# An antibody Fv against the co-chaperonin GroES

An aspartate stands at the edge of a largely hydrophobic patch on the co-chaperonin GroES, where the starting antibody meets it with an arginine. The rest of the site combines strands bearing leucine, valine and tyrosine with loops that expose backbone and charged groups. All structures and binding effects described here are computed with a model, and none is measured.

Target sequence: MTTTSSKVAIKPLEDRIVVQPLDAEQTTASGLVIPDTAKEKPQEGVVLAVGPGRFEDGNRLPLDVSVGDVVLYSKYGGTEVKYNGEEYLVLSARDVLAIVEK

Starting Fv: VH: QVQLVQSGAEVKKPGASVKVSCKASGYISPITTFNWVRQATGQGLEWMGGMSLLSLTAGYAQKFQGRVTMTTNTAISTAYMELSSLRSEDTAVYYCVRTAFEKLPSRMLWYLDPWGQGTLVTVSS VL: QSVLTQPPSASGTPGQRVTISCSGSSSNIGRDDVSWYQQLPGTAPKLLIYSNNKRPSGVPDRFSGSKSGTSASLAIGGLQSEDEADYYCAAAERDVILAWVFGGGTRLTVL

Co-folded model of the target and the binder:
């Protein structure tokens, strides 16, 4: 599984980021209460890597997100990736809803 | 328990380059970063840059842009820092140090632990 | 010039309480945790306090930390002669990797 591939890097392309999901699904960082019927609630994660940004019209458009930011993202966004027994999420910029300030 | 062991002291002439190694023993999380911090005699700690093991992306302090290169050889758990165009003010002890972390429900804690023993680099004519 | 500001020196007698301040900005201490490092003469720095106020295993409880806004403080109660060292605050700054900024260091003398 991951015994010899612990040396593999994950470099996100274009506007993608790598996120470590957090376990704070009961409330948002702002303390908002998630309703009991919240079937599609956003999730929080810590940004671990950022891509170089989307290339458009001859220009590199860098991301507004930095390593260390906590982001809110769509539950249905992104692709799960397992790396050295840990699970990470690769998102595109459109899957990121907000940066949590605190 | 992780330990960082650095290469031995170096004496260099102005204009030369130096490459310091830092070998890790024990488990290294794939999301850690190896940092290089230097300290001139009687002076404070100065962050030079770091290399993420997850993305193999290096980031350098602006002061060292263009003179420093940080790399890793993950097969032997070793990080490297190379500083070129040395001058006398580059005389310092160079430390490698890992960005450690602790995951909490709502955030990640970051801190620097462990530190290598340091490598004295002396630049003299 | 250090990014974080510390007094260059501090002193006390055995048994006293000494505090060391650390002042930063919204890009470091204002949004990310502070850690403190002790450097004994001739040795590498060693983690003393992390997450503003937490002690790693083996650090005596006479060492404590706090943070308010863009400032942090290290307190050493029951000062002992072995506490004579240089003390550095540090914080991460967010970028393409986590960058680090340090205080200029405080030389603590035990009289």
């Amino acid at each position: 599984m991951t015994t010899t591939s612990s040396k593999v890097a994950i470099k996100p392309l274009e506007d993608r980021i790598v996120v470590q999901p957090l376990d704070a699904e009961q409330t948002t960082a702002s303390g908002l209460v998630i309703p009991d019927t919240a079937k599609e609630k956003p999730q929080e994660g810590v940004v671990l890597a950022v891509g170089p940004g989307r290339f458009e019209d001859g220009n590199r458009l860098p991301l507004d997100v930095s390593v260390g930011d906590v982001v809110l993202y769509s539950k249905y966004g992104g692709t799960e990736v397992k790396y050295n027994g840990e699970e990470y999420l690769v998102l595109s910029a459109r899957d990121v809803l907000a940066i949590v300030e605190k | 328990q992780v330990q960082l062991v650095q290469s031995g002291a170096e004496v260099k002439k102005p204009g030369a380059s130096v490459k310091v190694s830092c070998k890790a023993s024990g488990y290294i999380s794939p999301i850690t970063t190896f940092n290089w911090v230097r300290q001139a005699t009687g002076q404070g700690l100065e962050w030079m840059g770091g290399m993420s093991l997850l993305s193999l992306t290096a980031g350098y302090a602006q002061k060292f842009q263009g003179r420093v290169t940080m790399t890793t050889n993950t097969a032997i758990s070793t990080a490297y820092m190379e500083l070129s165009s040395l001058r006398s003010e580059d005389t310092a002890v160079y430390y490698c140090v890992r960005t450690a972390f602790e995951k909490l429900p709502s955030r990640m804690l970051w801190y620097l632990d462990p530190w290598g023993q340091g490598t004295l680099v002396t630049v003299s004519s | 010039q250090s990014v974080l500001t510390q007094p260059p020196s501090a002193s006390g007698t055995p048994g006293q309480r000494v505090t060391i301040s650390c002042s930063g900005s919204s890009s470091n201490i204002g949004r990310d945790d502070v850690s403190w490092y002790q450097q004994l003469p001739g040795t590498a720095p060693k983690l003393l306090i992390y997450s503003n106020n937490k002690r790693p295993s083996g650090v005596p409880d006479r060492f404590s930390g706090s943070k308010s806004g863009t400032s942090a403080s290290l307190a050493i109660g029951g000062l002992q002669s072995e506490d004579e060292a240089d003390y550095y605050c540090a914080a991460a700054e967010r970028d393409v990797i986590l960058a680090w900024v340090f205080g200029g260091g405080t030389r603590l003398t035990v009289l």

Antibody residues are marked HC (heavy chain) or LC (light chain), and unmarked residues belong to the target. Numbering runs sequentially along each chain. Each trial modifies the current lead, the best design so far, and is compared with it.

## The two flanks, at Y83 and D69

Trial 1 combines HC P30Q and HC K103R, which, according to the model, probably lower affinity sharply. In the starting design, HC P30 in CDR-H1 rests on Y83, while HC K103 in CDR-H3 lies against Q20 and L22 and hydrogen-bonds to the P21 backbone. The variant has no reliable pose, so the loss cannot be traced to either change.

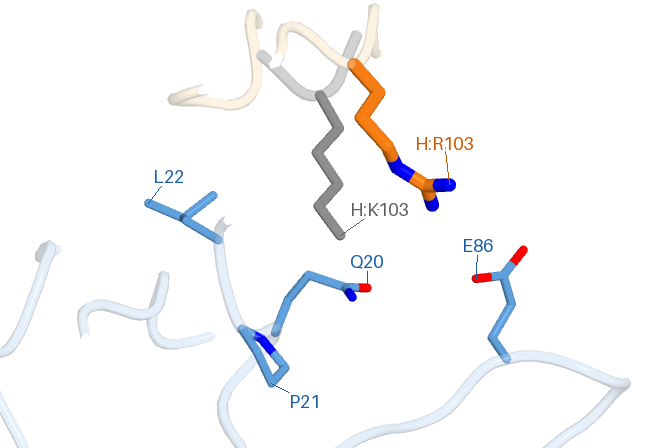
HC K103R near Q20, P21, L22 and E86, overlaid on the earlier pose, with the old side chain gray, the new one orange and target residues blue. Each close-up shows one of several predicted models, with close polar atoms joined by dashes; some don't hold up in repeat predictions, and the text doesn't count them.

Trial 2 turns to HC I31L, HC L53Q and LC R94H, which together hurt predicted binding badly. HC I31 sits against L48 and Y88, HC L53 in CDR-H2 grazes A9 and Y83, and LC R94 in CDR-L3 forms the salt bridge with D69. Mostly uncharged histidine would probably give up that bridge, but the model cannot place the variant with confidence.

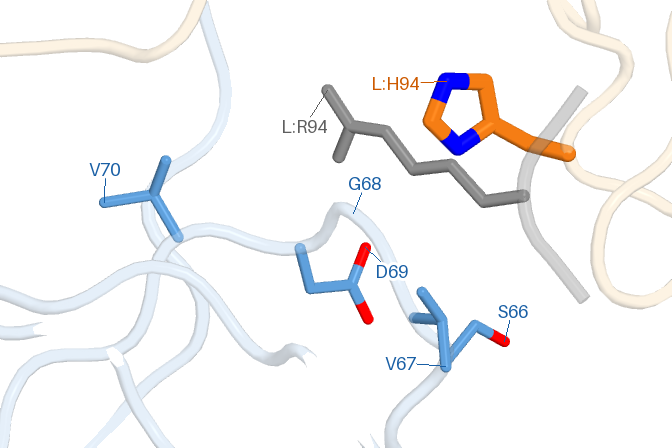
LC R94H beside target residues S66 to V70, overlaid on the earlier pose.

The variant in trial 3, HC P30Q with LC R94H, has much lower predicted affinity than the current lead. It replaces both the proline on Y83 and the arginine on D69. Disturbing the two flanks at once may be too costly, although no dependable structure is available to show this.

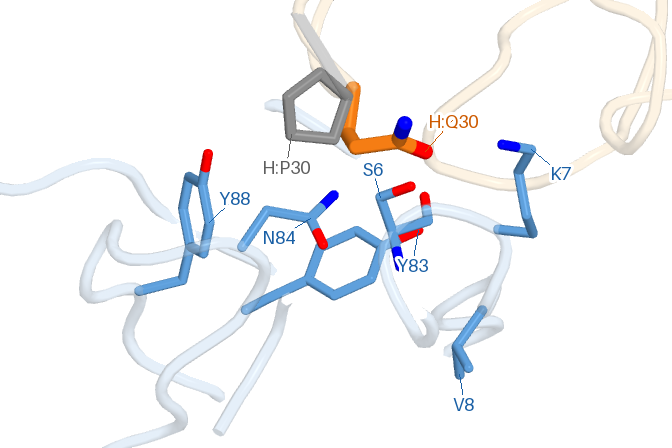
HC P30Q near K7, V8, Y83 and Y88, overlaid on the earlier pose.

In trial 4, HC L56M and LC R94T point to a large predicted loss of affinity. Methionine replaces the CDR-H2 leucine that covers A9, and short, neutral threonine cannot reproduce the salt bridge to D69. The pose is again uncertain, and the starting design remains the current lead.

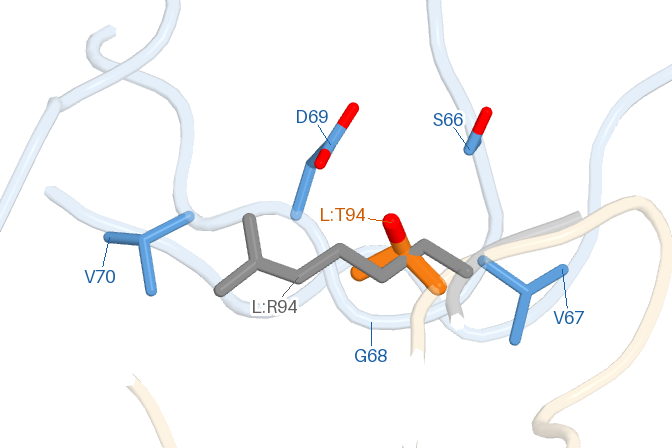
LC R94T beside target residues S66 to V70.

## CDR-L3 and the V67 loop

If LC D95S and LC L98K are made, as in trial 5, the antibody is expected to bind worse. LC S95 keeps the backbone hydrogen bond to V67 and adds one to S66. LC K98, however, only brushes V67, against which the leucine was seated, and LC R94 shifts its packing from G68 and D69 toward S66. A charged side chain plausibly makes a poor partner for the valine, though the changes are not tested separately.

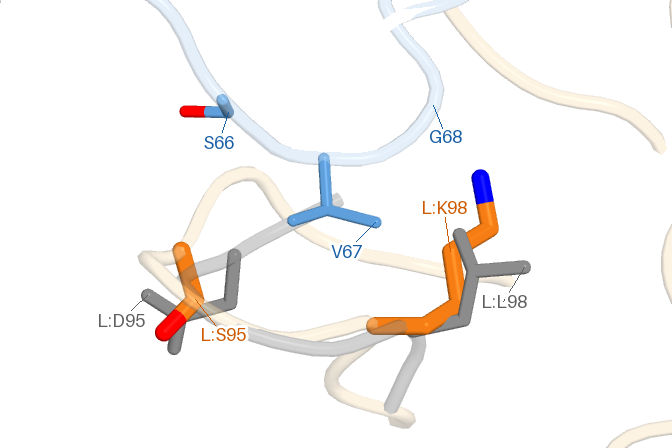
LC D95S and LC L98K with S66, V67 and G68.

The predicted outcome of trial 6, LC R94H with LC D95G, is a gain over the current lead. The histidine lies against V67 and G68 and replaces the salt bridge with hydrogen bonds to the side chain and backbone of D69. LC G95 preserves the backbone bond to V67, while HC T74 loses contact with K7. Since the same histidine appears in earlier losing variants, context evidently matters: glycine may help it settle, or remove an unfavorable charge near D69. Both changes are carried forward.

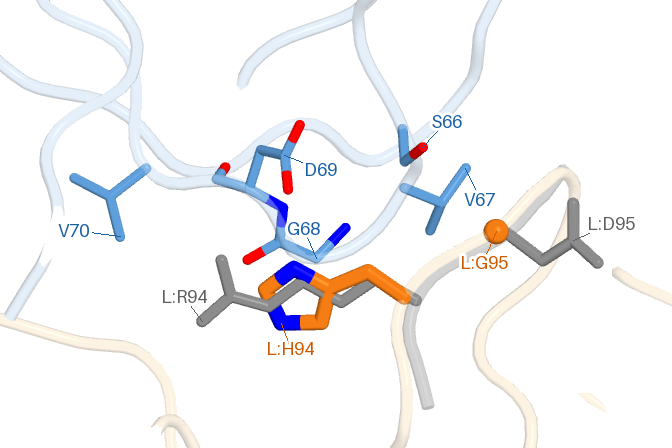
LC R94H and LC D95G with target residues S66 to V70.

In trial 7, the model suggests that HC I28V, HC S55Y and LC G95E greatly weaken binding. HC I28 only skims S5, and HC S55 lies lightly against I10, K11 and A49. Tyrosine might crowd that space, and glutamate returns a negative charge to the position bonded to V67. Without a trustworthy pose, both explanations are conjecture.

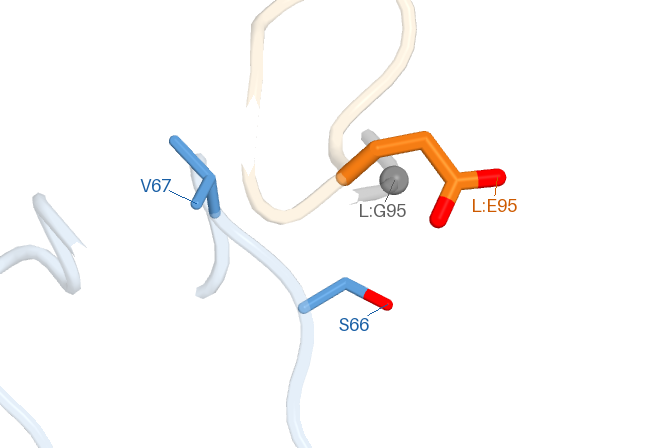
LC G95E near S66 and V67, overlaid on the earlier pose.

## The heavy-chain loops around Q20, E86 and Y88

Trial 8 takes up HC K103R and HC S106R, which leave predicted binding about the same. Where the lysine simply lay against Q20, HC R103 also hydrogen-bonds to Q20 and Y88 and forms a salt bridge with E86. HC position 106 exchanges a backbone bond to the target's K102 for a bond to the D23 backbone. The richer network brings no evident benefit, perhaps because exposed polar groups are already well served by water, and the pair is not kept.

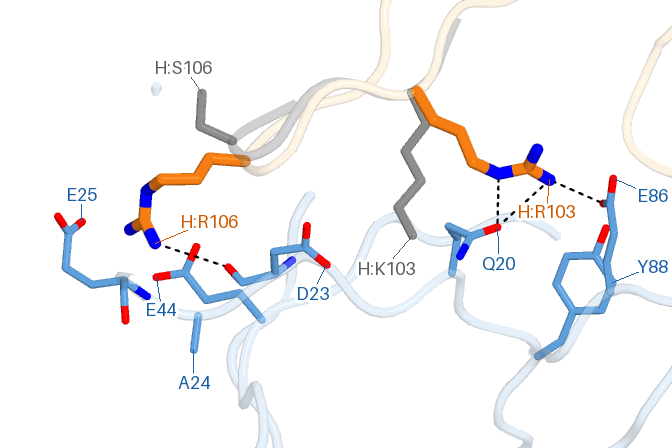
HC K103R and HC S106R with Q20, D23, E25, E44, E86 and Y88.

The trial 9 variant, HC P30Q with HC I31L, is similar to the current lead in predicted affinity. The proline had only slight contact with Y88, whereas glutamine hydrogen-bonds to the V8 backbone. HC L31 retains L48 and Y88 and also touches E86. Elsewhere, HC S29 bonds to E86 and HC L54 reaches Y88. Both changes appear tolerated here, but neither is carried forward.

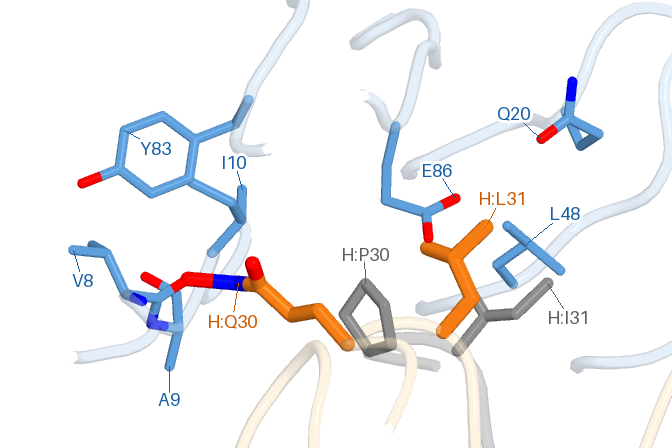
HC P30Q and HC I31L with V8, L48, Y83 and E86.

For trial 10, with HC I31A, HC S106N and LC G95N, the model signals a steep drop in affinity. Alanine would withdraw much of the hydrophobic surface facing L48 and Y88. The asparagines replace residues that bond through their backbones, to K102 and V67 respectively, and might alter loop shape. No credible pose emerges to distinguish these effects.

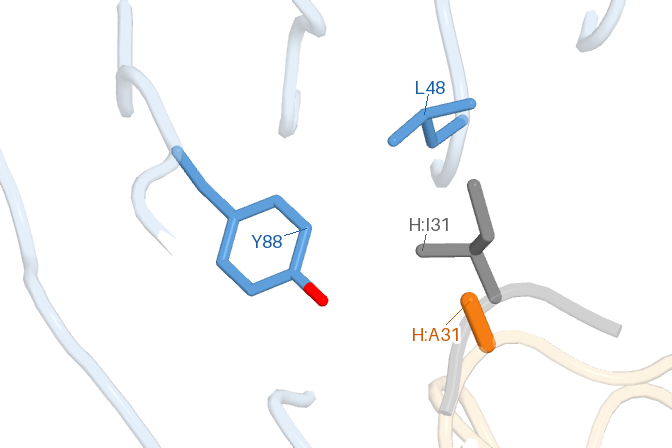
HC I31A near L48 and Y88, overlaid on the earlier pose.

With HC P30Q, HC L53Q and HC S106R in trial 11, the antibody is expected to bind better. HC Q30 bonds to the V8 backbone and rests on Y83, and the contacts of HC S29 with E86 and HC L54 with Y88 reappear. HC R106 gives up the serine's bond to K102 for a salt bridge with E44. HC Q53 loses the leucine's faint touch on A9 and makes no stable contact. No change is isolated, so the gain belongs to the set, and all three enter the current lead.

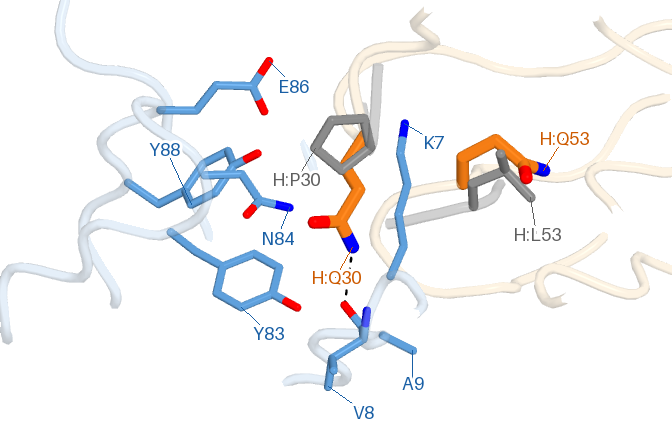
HC P30Q and HC L53Q with K7, V8, A9, Y83, E86 and Y88.

Trial 12, HC A100Y with HC K103R, also yields a predicted gain. Arginine trades the lysine's packing on Q20 and L22 for a hydrogen bond to Q20 and a salt bridge with E86. HC Q30 gains a backbone bond to E86, HC P105 gains one to D23, and HC R106 moves from E44 to E25, while HC I31 leaves L48. Neither alanine nor tyrosine at HC position 100 makes steady contact, so any contribution is presumably indirect, perhaps through the shape of CDR-H3. Both changes are kept.

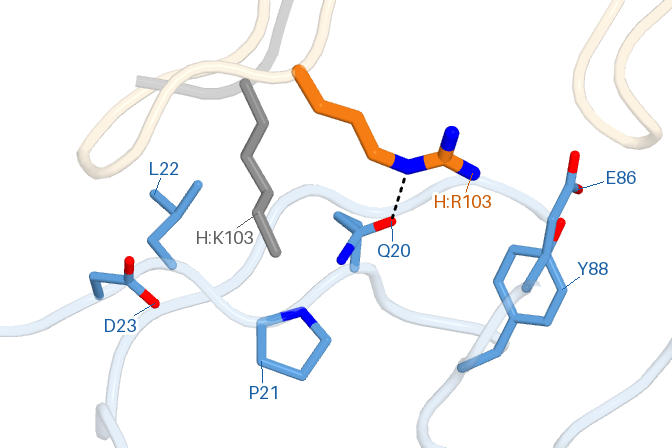
HC K103R with Q20, L22, D23, E86 and Y88.

## The V46 and L48 surface and its rim

In trial 13, HC R103K, HC W110F and LC H94R probably reduce affinity substantially, by the model's estimate. Lysine returns to P21 and L22, abandoning the bridge to E86, and the bonds of HC P105 to D23 and HC R106 to E25 disappear. The CDR-H3 tryptophan covered V46 and G68, but the smaller phenylalanine scarcely reaches G68. LC R94 recovers its salt bridge with D69, which apparently does not compensate.

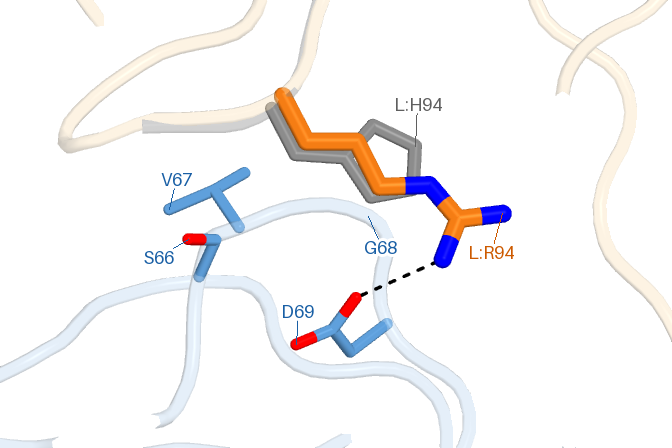
LC H94R with S66, V67, G68 and D69.

Trial 14 considers HC I31M and HC R106G, which make little difference to predicted binding. Methionine leans on L48 instead of Y88. Glycine forfeits the E25 salt bridge but takes over the D23 backbone bond from HC P105, and HC Q30 swings from V8 and E86 toward Y83, N84 and Y88. These exchanges seem to balance, and the current lead stands.

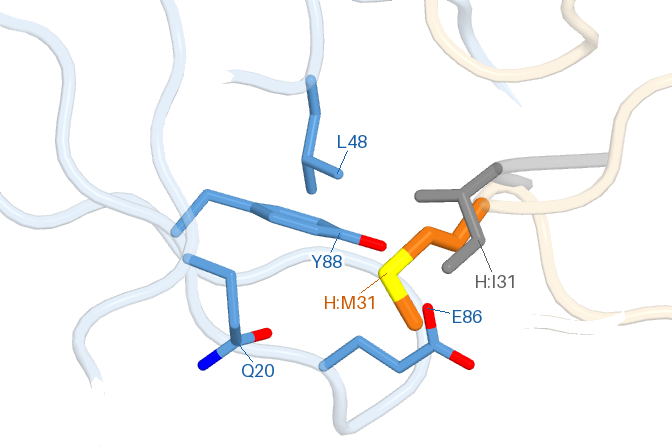
HC I31M with Q20, L48, E86 and Y88.

The variant of trial 15, carrying HC I31L, HC S55L and HC R106N, has far lower predicted affinity. HC L31 touches L48 as well as Y88, HC L55 presses on A49 where serine made only light contact, and HC N106 reduces the E25 salt bridge to a hydrogen bond. HC Q30 loses its backbone bond to E86 and gains a bond to N84. These contacts do not explain so large a loss. Bulk at HC position 55 is one suspect, since tyrosine there also accompanies a loss.

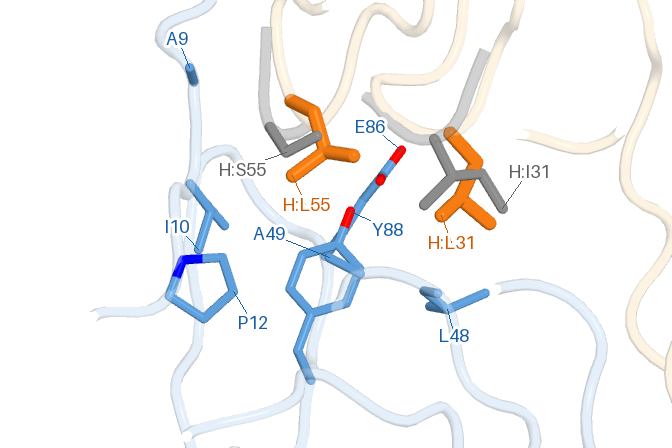
HC S55L and HC I31L with I10, L48, A49 and Y88.

In trial 16, HC Y27N, HC M108R and LC I97T register as a major predicted loss. HC Y27 hydrogen-bonds to E86, HC M108 spans Q20, V46 and L48, and LC I97 just brushes V67. Asparagine may fall short of E86, and arginine would place a charge on a hydrophobic surface, but the variant has no well-defined pose to confirm either idea.

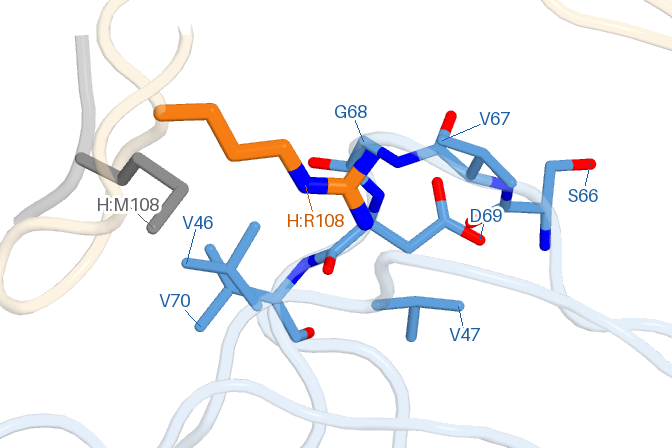
HC M108R near V46, V67, G68 and D69, overlaid on the earlier pose.

## The assembled interface

The best design is that of trial 12, which carries HC P30Q, L53Q, A100Y, K103R and S106R together with LC R94H and D95G. It is predicted to bind far better than the starting design, and its interface is modelled with confidence.

Final Fv: VH: QVQLVQSGAEVKKPGASVKVSCKASGYISQITTFNWVRQATGQGLEWMGGMSQLSLTAGYAQKFQGRVTMTTNTAISTAYMELSSLRSEDTAVYYCVRTYFERLPRRMLWYLDPWGQGTLVTVSS VL: QSVLTQPPSASGTPGQRVTISCSGSSSNIGRDDVSWYQQLPGTAPKLLIYSNNKRPSGVPDRFSGSKSGTSASLAIGGLQSEDEADYYCAAAEHGVILAWVFGGGTRLTVL

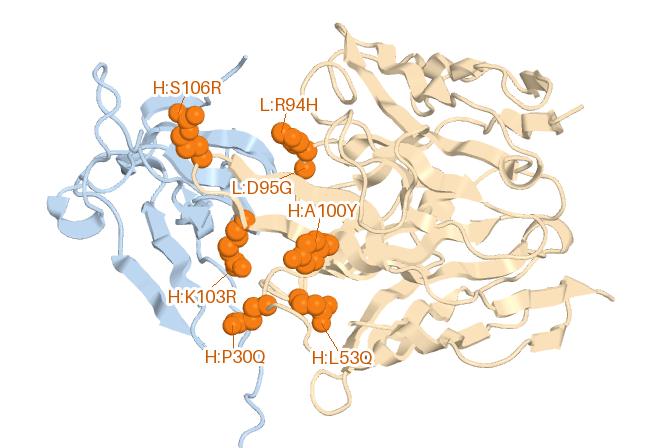
The final complex, with GroES pale blue, the antibody pale orange and the side chains that differ from the start as orange spheres.

## What GroES wants from a binder

The predictions favor hydrophobic cover over the center of the site. HC L54 lies on I10, V18, L48 and Y88 and pairs with the I10 backbone, while HC L56 covers A9. HC F101, M108 and W110 share the surface formed by V46 and L48. HC position 31 suits isoleucine and appears to tolerate leucine or methionine.

At the rim, the predictions favor hydrogen-bond donors and positive charge. E86 engages HC Y27, S29, Q30 and R103, with the glutamine also reaching the V8 backbone and the arginine Q20. HC R106 pairs with E25, although glycine serves about as well in one combination. On the opposite flank, the preferred arrangement is LC H94 bonded to D69, LC G95 paired with the V67 backbone and LC L98 against the valine's side chain.

The predictions discourage charge at HC 108 or LC 98, bulk at HC 55, smaller side chains at HC 31 or HC 110, and replacement of LC G95. Each warning rests on changes made in combination. Several changes in the best design also occur in losing variants, so a substitution is best judged together with those that accompany it.